The target is a SnoaL-like protein from Paludibacterium.

Target sequence: MNHANLVTEALQTVLSGATEPGLVERYFAPSYTQLVDGKQLDYTSFVRHLATLHQRVESLDLRIDQLIAQDDKVVSVHYVTVKKSDATQTFYKVIAVFTIQAGRIVRCEELTRLEQGDNVDRDLGSC

Starting nanobody, numbered sequentially along the chain: QVQLQESGGGLVEAGGSLRLSCLGSGLISSFIYVGWFRQAPGKEREFVASILSSDGYKNYADSVKGRFTISRDNAKNTVYLQMSSLKPEDTAVYYCAGLSSSGKYVWGQGTQVTVSS

Computed backbone of the complex, before any changes:
């Protein structure tokens, strides 16, 4: 699978709430680290964050605007719309750099900007 | 929307084997993955096994590793669950499910598997 398709499928899978044992491991290496707006997560914290995120929201919609792949890097510009159980929606723009080794994502560094919604929901747009 | 239909359930003695089939009304390769889930009486539905459409990556629940094998035959548009060394604890309704690219599951109606001691 080429690097751009790997990142696309990884984003679609984790944002859909499909976090069954082994699916996250298909896309993300155990050595995975994530840097979001100066805050770093390791693999275990990332998996826990995904589980918590999907408990807090009713749905997440992903729209990938751009993907640029070269060598071991993929840069995405994508948007996440979060719908909470009270029908409120927040809209985020994400620019992320993924590093891939041996067919798995080993690092993501991203900036996430709230485009619409309450500031208290800023952490909901992070992958 | 692709619909899923399970078959192959039944009554089997402990230690025995069964093969479940999941047939799609359209291309099952349109799902991100196809998997099997099960629900025993009075319990919540639990994951059993899955196979990715993109590369055939297989994933199993710990309780079935080494005993169950998931496979796919694209020519027959079918996903199989080969169950071996069956235990009474494996008694459940088994459901086939596909994860669509929109992030929603499509569920079959289920097939009963009963393992007698």
């Amino acid at each position: 699978m080429n690097h751009a398709n790997l990142v696309t499928e990884a984003l679609q899978t984790v944002l859909s709430g499909a976090t069954e044992p082994g699916l996250v491991e298909r896309y993300f290496a155990p050595s995975y680290t994530q840097l979001v707006d100066g805050k770093q997560l390791d693999y275990t914290s990332f998996v826990r964050h995904l589980a918590t995120l999907h408990q807090r929201v009713e749905s997440l919609d992903l729209r990938i605007d751009q993907l640029i792949a070269q060598d071991d890097k993929v840069v995405s510009v994508h948007y996440v719309t979060v719908k909470k159980s009270d029908a409120t929606q927040t809209f985020y723009k994400v620019i992320a750099v993924f590093t891939i080794q041996a067919g798995r994502i080993v690092r993501c560094e991203e900036l996430t900007r709230l485009e619409q919604g309450d500031n208290v929901d800023r952490d909901l747009g992070s992958c | 929307q692709v619909q899923l239909q399970e078959s192959g359930g039944g009554l089997v003695e402990a230690g025995g084997s069964l093969r479940l089939s999941c047939l799609g009304s359209g291309l099952i390769s349109s799902f991100i993955y196809v998997g099997w889930f099960r629900q025993a009486p009075g319990k919540e539905r639990e994951f059993v096994a899955s196979i990715l459409s993109s590369d055939g990556y297989k994933n199993y629940a710990d309780s079935v590793k080494g005993r169950f094998t998931i496979s796919r035959d694209n020519a027959k548009n079918t996903v199989y669950l080969q169950m071996s060394s069956l235990k009474p604890e494996d008694t459940a309704v088994y459901y086939c499910a596909g994860l669509s690219s929109s992030g929603k599951y499509v569920w079959g109606q289920g097939t009963q598997v009963t393992v007698s001691s």

All structures here are computer models, and every effect on binding is predicted from them rather than measured.

## Design 1: position 33

With tyrosine 33 mutated to lysine, the binder is predicted to bind the target far less readily. In CDR1, Tyr33 hydrogen-bonds to target Glu20 and rests against target Leu23, while the lysine variant has no reliable modelled placement. Lysine could in principle pair with the glutamate, so the result suggests that charge cannot replace the ring and its hydroxyl here.

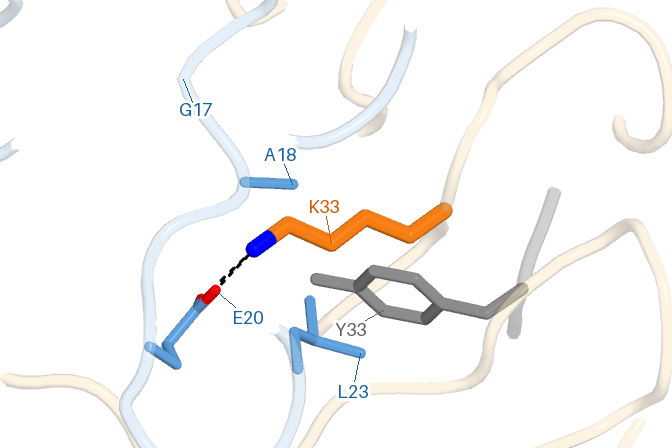
Tyrosine 33 to lysine, with the old side chain in gray, the new one in orange, and target residues including Glu20 and Leu23 in blue. The close-ups each come from a single predicted structure, whose polar contacts are dashed; some don't hold up in repeat predictions, and the text doesn't count them.

## Design 2: position 55

Following mutation of aspartate 55 to glutamate, predicted binding is much weaker than for the starting design. Asp55, in CDR2, forms a salt bridge with target Arg26. Glutamate keeps the charge but reaches one carbon further, and the variant cannot be placed on the target with confidence. Side-chain length may therefore matter as well as charge.

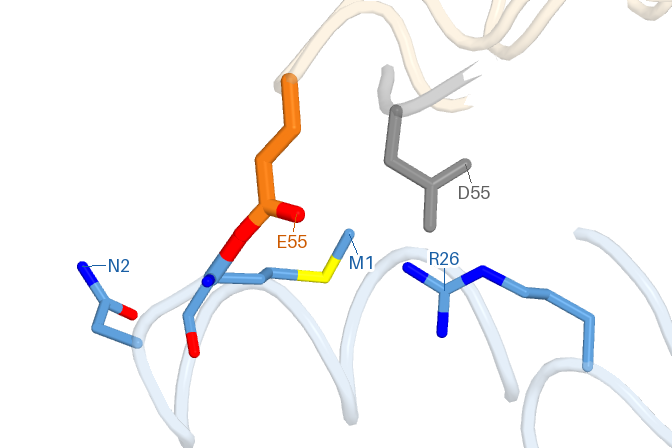
Aspartate 55 to glutamate, beside target Met1, Asn2 and Arg26.

## Design 3: position 57

The binder bearing tyrosine 57 to aspartate is expected to engage the target far less tightly than the starting design does. This CDR2 tyrosine lies against target Arg26 and hydrogen-bonds to the backbone of target Gly22. No dependable complex emerges with aspartate, which probably lacks the broad surface that a ring offers to an arginine.

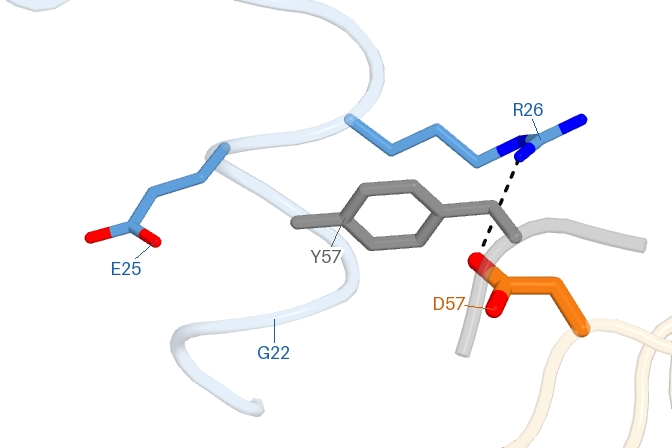
Tyrosine 57 to aspartate, with target Gly22, Glu25 and Arg26.

## Design 4: position 59

With asparagine 59 changed to aspartate, the binder is modelled as binding much less readily. Asn59, in CDR2, hydrogen-bonds to the backbone of target Pro21 and touches target Gly22. The variant's position on the target is uncertain, but chemistry offers a likely explanation: a proline's backbone carbonyl needs a hydrogen-bond donor, which asparagine has and aspartate lacks.

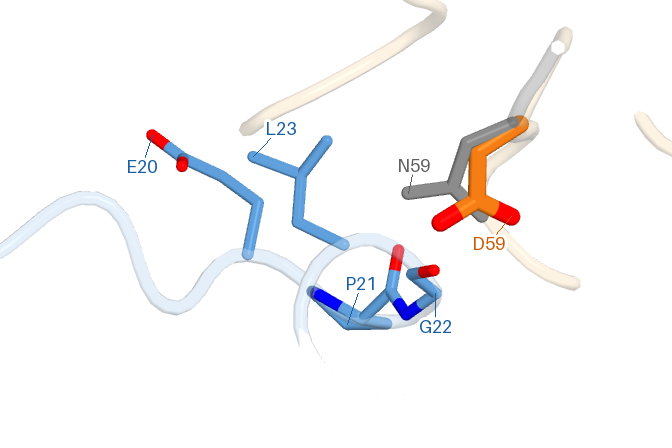
Asparagine 59 to aspartate, laid onto the earlier design's pose near target Pro21 and Gly22.

## Design 5: position 52

After mutation of leucine 52 to glutamate, the binder is predicted to bind far more weakly, so the starting design remains the best so far. Leu52, in CDR2, sits against target Leu23 and Arg26. The glutamate variant yields no trustworthy arrangement, perhaps because burying a charge costs more than pairing with the arginine could return.

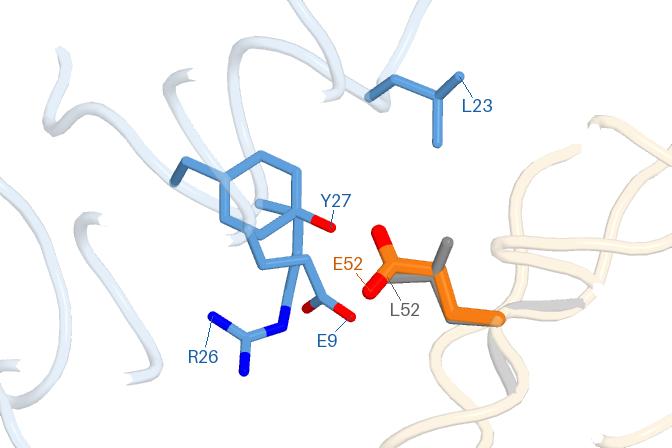
Leucine 52 to glutamate, overlaid on the earlier design's pose among target Glu9, Leu23, Arg26 and Tyr27.

## Design 6: position 50

The binder carrying serine 50 to tyrosine is predicted to engage the target more tightly than the starting design does. In CDR2, Ser50 only grazes target Leu23. Tyrosine packs against target Glu20 and Leu23 and hydrogen-bonds to the target backbone at Pro21 and Leu23, apparently filling space that serine leaves empty.

Nearby, binder Tyr33 gains packing with target Glu20 and binder Phe47 with target Pro21, while binder Asn59 loses touch with target Gly22. Tyr50 is carried forward.

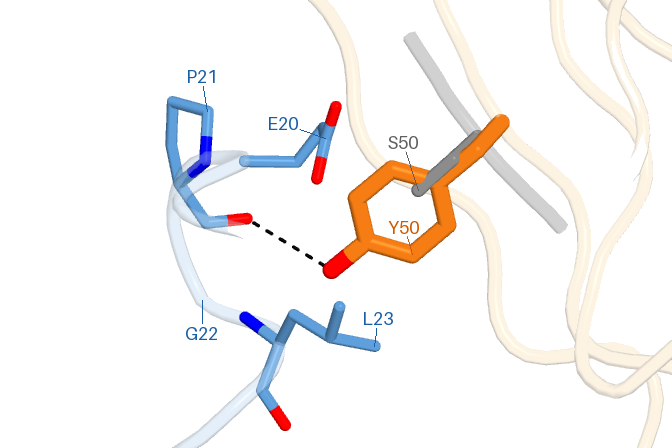
Serine 50 to tyrosine, with target Glu20, Pro21, Gly22 and Leu23.

## Design 7: position 32

With isoleucine 32 mutated to leucine, the binder is expected to bind far less readily than the best design so far. Either side chain at this CDR1 position contacts target Glu9 and Gln12, but with leucine, binder Tyr33 loses its packing against target Glu20. The different branching may disturb that neighbour, though the contacts hardly account for so large an effect.

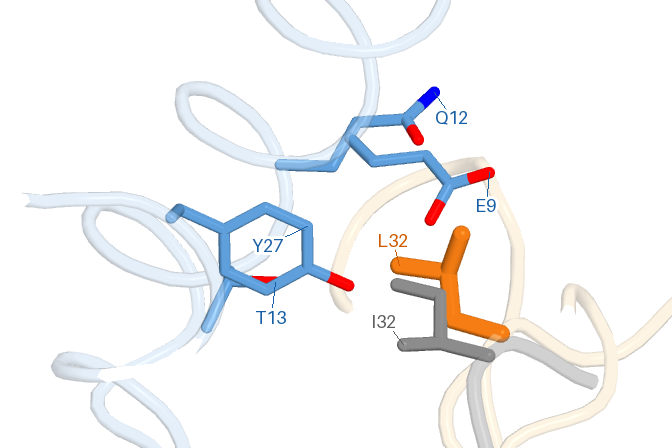
Isoleucine 32 to leucine, near target Glu9, Gln12 and Thr13.

## Design 8: position 101

Following mutation of serine 101 to lysine, predicted binding is stronger. The backbone of Ser101, in CDR3, hydrogen-bonds to target Gln12, whereas lysine packs against that residue. Its long, flexible chain offers more contact surface, and its charge may suit the area around target Glu9, although no salt bridge appears. Lys101 joins Tyr50 in the best design so far.

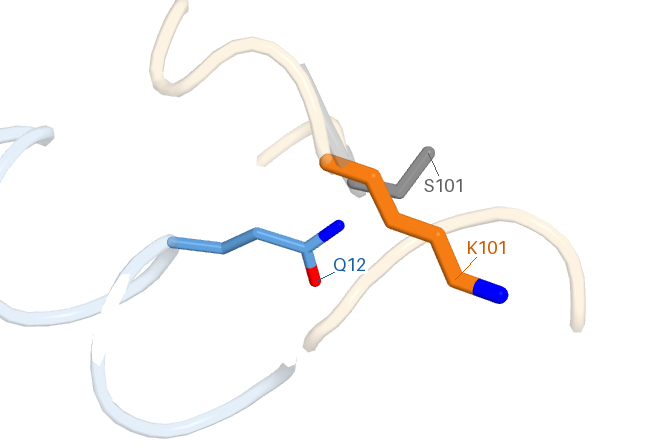
Serine 101 to lysine, beside target Gln12.

## Design 9: position 99

The binder bearing leucine 99 to phenylalanine is modelled as engaging the target less tightly than the best design so far. Leu99, in CDR3, lightly brushes target Ser16, Ala18 and Leu23, while phenylalanine presses against target Thr13, Ser16 and Ala18.

Binder Ile32 also gains contact with target Thr13, and binder Tyr33 with target Ala18, but binder Lys101 loses its packing with target Gln12. The ring may gain its contacts at the expense of the loop's overall fit. Leu99 stays.

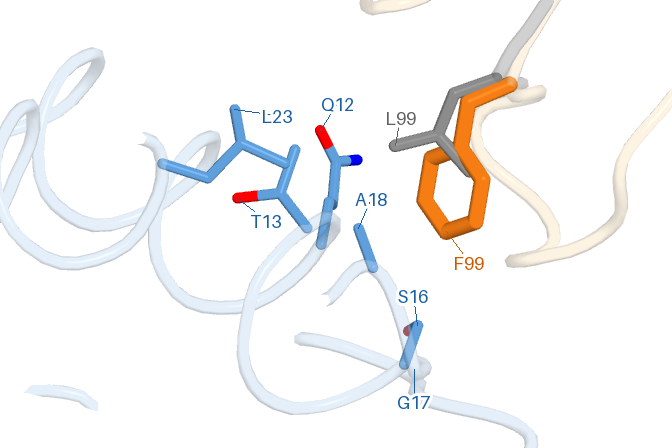
Leucine 99 to phenylalanine, among target Gln12, Thr13, Ser16 and Ala18.

## Design 10: position 59

With asparagine 59 changed to aspartate, now alongside Tyr50 and Lys101, the binder is predicted to bind much less readily. Asn59 still hydrogen-bonds to the backbone of target Pro21, and the aspartate variant again has no reliable placement. The gains elsewhere do not seem to compensate for replacing this donor with a negative charge.

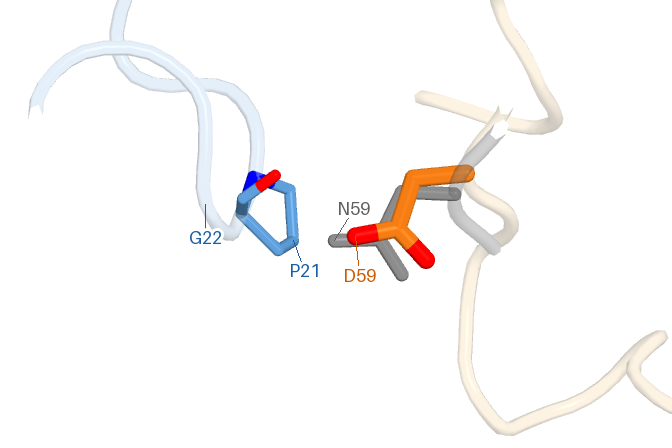
Asparagine 59 to aspartate, next to target Pro21 and Gly22.

## Design 11: position 52

After mutation of leucine 52 to valine, computed binding is far weaker. Valine keeps the contact with target Arg26, but binder Tyr33 no longer packs against target Glu20. Together with the glutamate result, this suggests that the position needs leucine's reach and shape as well as its nonpolar character.

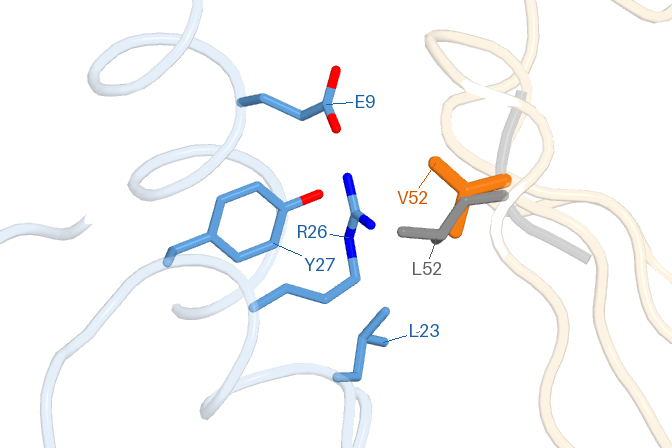
Leucine 52 to valine, with target Leu23, Arg26 and Tyr27.

## Design 12: position 105

The binder carrying tyrosine 105 to arginine is expected to engage the target more tightly than the best design so far. Tyr105, in CDR3, hydrogen-bonds to target Glu20, and arginine turns this into a salt bridge. Charge attraction to the same partner is the likely source of the gain. Arg105 is carried forward with Tyr50 and Lys101.

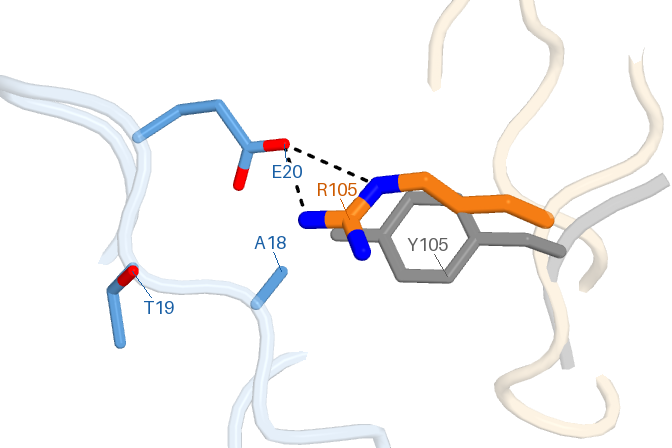
Tyrosine 105 to arginine, beside target Ala18, Thr19 and Glu20.

## Design 13: position 54

With serine 54 mutated to glutamine, the binder is predicted to bind less readily. Ser54, in CDR2, hydrogen-bonds to Glu9 on a target helix, while glutamine gives up that bond and lies against target Met1. The longer side chain probably overshoots a partner that the short hydroxyl meets well, and Ser54 is retained.

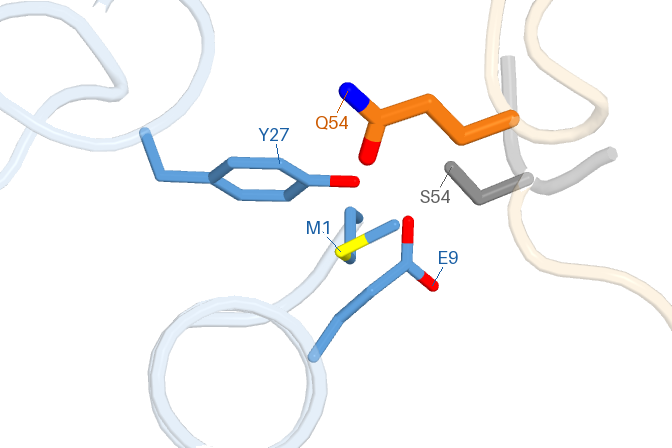
Serine 54 to glutamine, with target Met1, Glu9 and Tyr27.

## Design 14: position 101

Following mutation of lysine 101 to tyrosine, the binder is expected to bind far more weakly. Tyrosine still contacts target Gln12, but binder Ile32 loses its packing with target Glu9. Both the missing positive charge and the rigid bulk of the ring could contribute, and this design does not separate them.

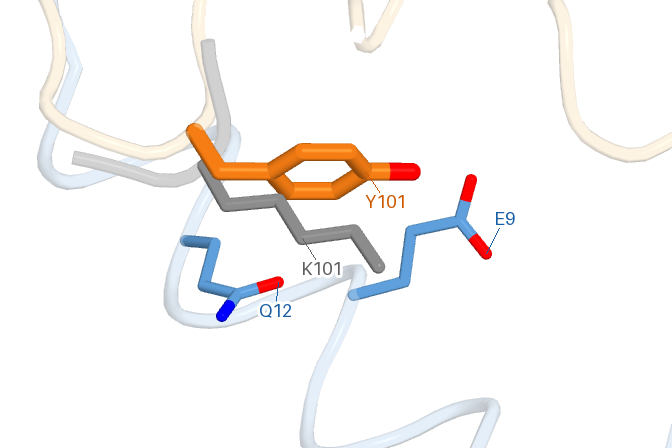
Lysine 101 to tyrosine, near target Glu9 and Gln12.

## Design 15: position 55

The binder bearing aspartate 55 to tyrosine is predicted to engage the target much less tightly than the best design so far. The salt bridge with target Arg26 gives way to a hydrogen bond with the backbone of target Asn2. Binder Leu52 gains contact with target Tyr27, while binder Ile32 loses it with target Glu9. Since glutamate also fares badly here, a short acid seems the best match for the arginine.

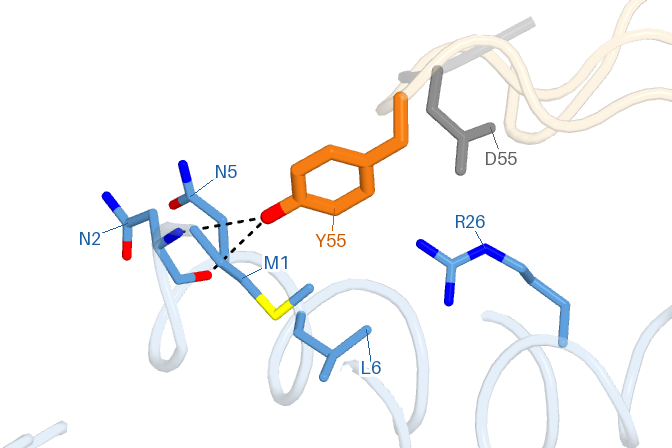
Aspartate 55 to tyrosine, with target residues including Asn2 and Arg26.

## Design 16: position 101

With lysine 101 changed to histidine, the binder is modelled as binding less readily. Histidine keeps the packing against target Gln12 and even adds a hydrogen bond to it, so the contacts do not explain the drop. Histidine is mostly uncharged at neutral pH, and serine, tyrosine and histidine all trailing lysine fits a preference for a flexible positive side chain.

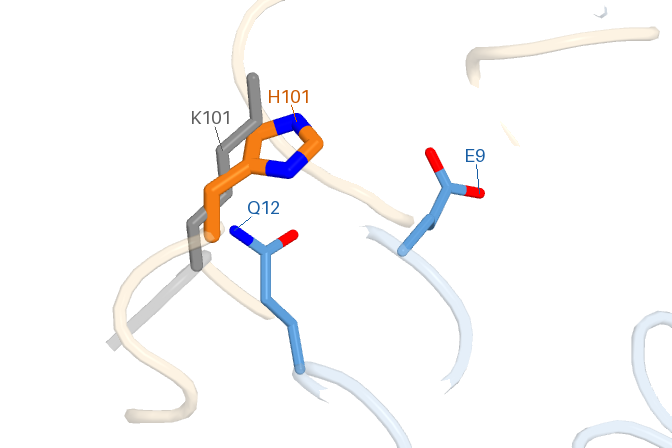
Lysine 101 to histidine, beside target Glu9 and Gln12.

## Design 17: position 50

After mutation of tyrosine 50 to arginine, predicted binding is far weaker. Arginine forms a salt bridge with target Glu20, still bonds to the backbone of target Pro21 and still touches target Leu23. However, it loses tyrosine's packing against Glu20 and its bond to the Leu23 backbone.

The binder's framework residues Phe37 and Phe47 also lose contact with target Glu20, and binder Asn59 loses its bond to target Pro21. The salt bridge appears to be poor compensation for the close fit around the ring.

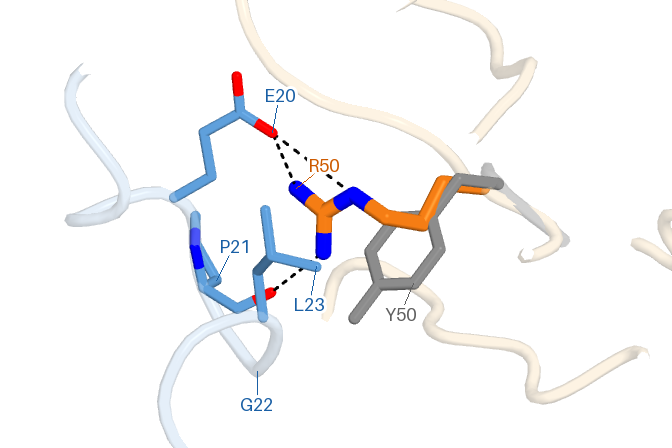
Tyrosine 50 to arginine, with target Glu20, Pro21 and Leu23.

## Design 18: position 57

The binder carrying tyrosine 57 to glycine is expected to engage the target far less tightly than the best design so far. Tyr57 rests against target Arg26, which glycine scarcely reaches. Glycine may also loosen CDR2, but the earlier aspartate result points to loss of the ring as a shared cause.

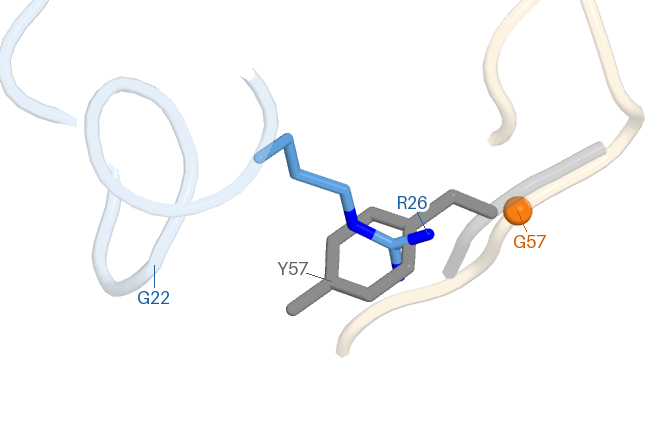
Tyrosine 57 to glycine, near target Gly22 and Arg26.

## The final design

The best design overall is design 12, which combines serine 50 to tyrosine, serine 101 to lysine and tyrosine 105 to arginine. It is predicted to bind far better than the starting nanobody, and its interface is modelled with confidence.

Final sequence: QVQLQESGGGLVEAGGSLRLSCLGSGLISSFIYVGWFRQAPGKEREFVAYILSSDGYKNYADSVKGRFTISRDNAKNTVYLQMSSLKPEDTAVYYCAGLSKSGKRVWGQGTQVTVSS

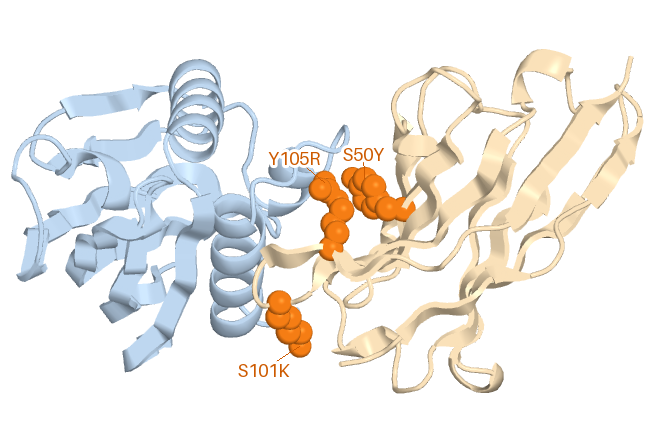
The whole final complex, with the target in pale blue, the binder in pale orange and the side chains that differ from the start as orange spheres.

## What this target wants from a binder

Around the target's stretch from Glu20 to Leu23, the predictions favor aromatic packing combined with hydrogen-bond donors. Binder Tyr33 and Tyr50 supply both, supported by Phe37, Phe47 and the amide of Asn59. A positive partner for target Glu20 is favored at binder position 105, but not in place of the rings at 33 or 50.

At target Arg26, the predictions favor a short acid at binder position 55, flanked by leucine at 52 and an aromatic ring at 57. Along the target helix carrying Glu9, Gln12 and Ser16, the preferred binder residues are isoleucine at 32, a small hydroxyl at 54, leucine at 99 and a flexible, positive lysine at 101.

The changes to avoid are acids at binder positions 52, 57 and 59, rings at 55, 99 and 101, and a longer side chain at 54. Even conservative swaps at 32, 52 and 55 carry large predicted losses, so shape appears to matter there as much as chemical class.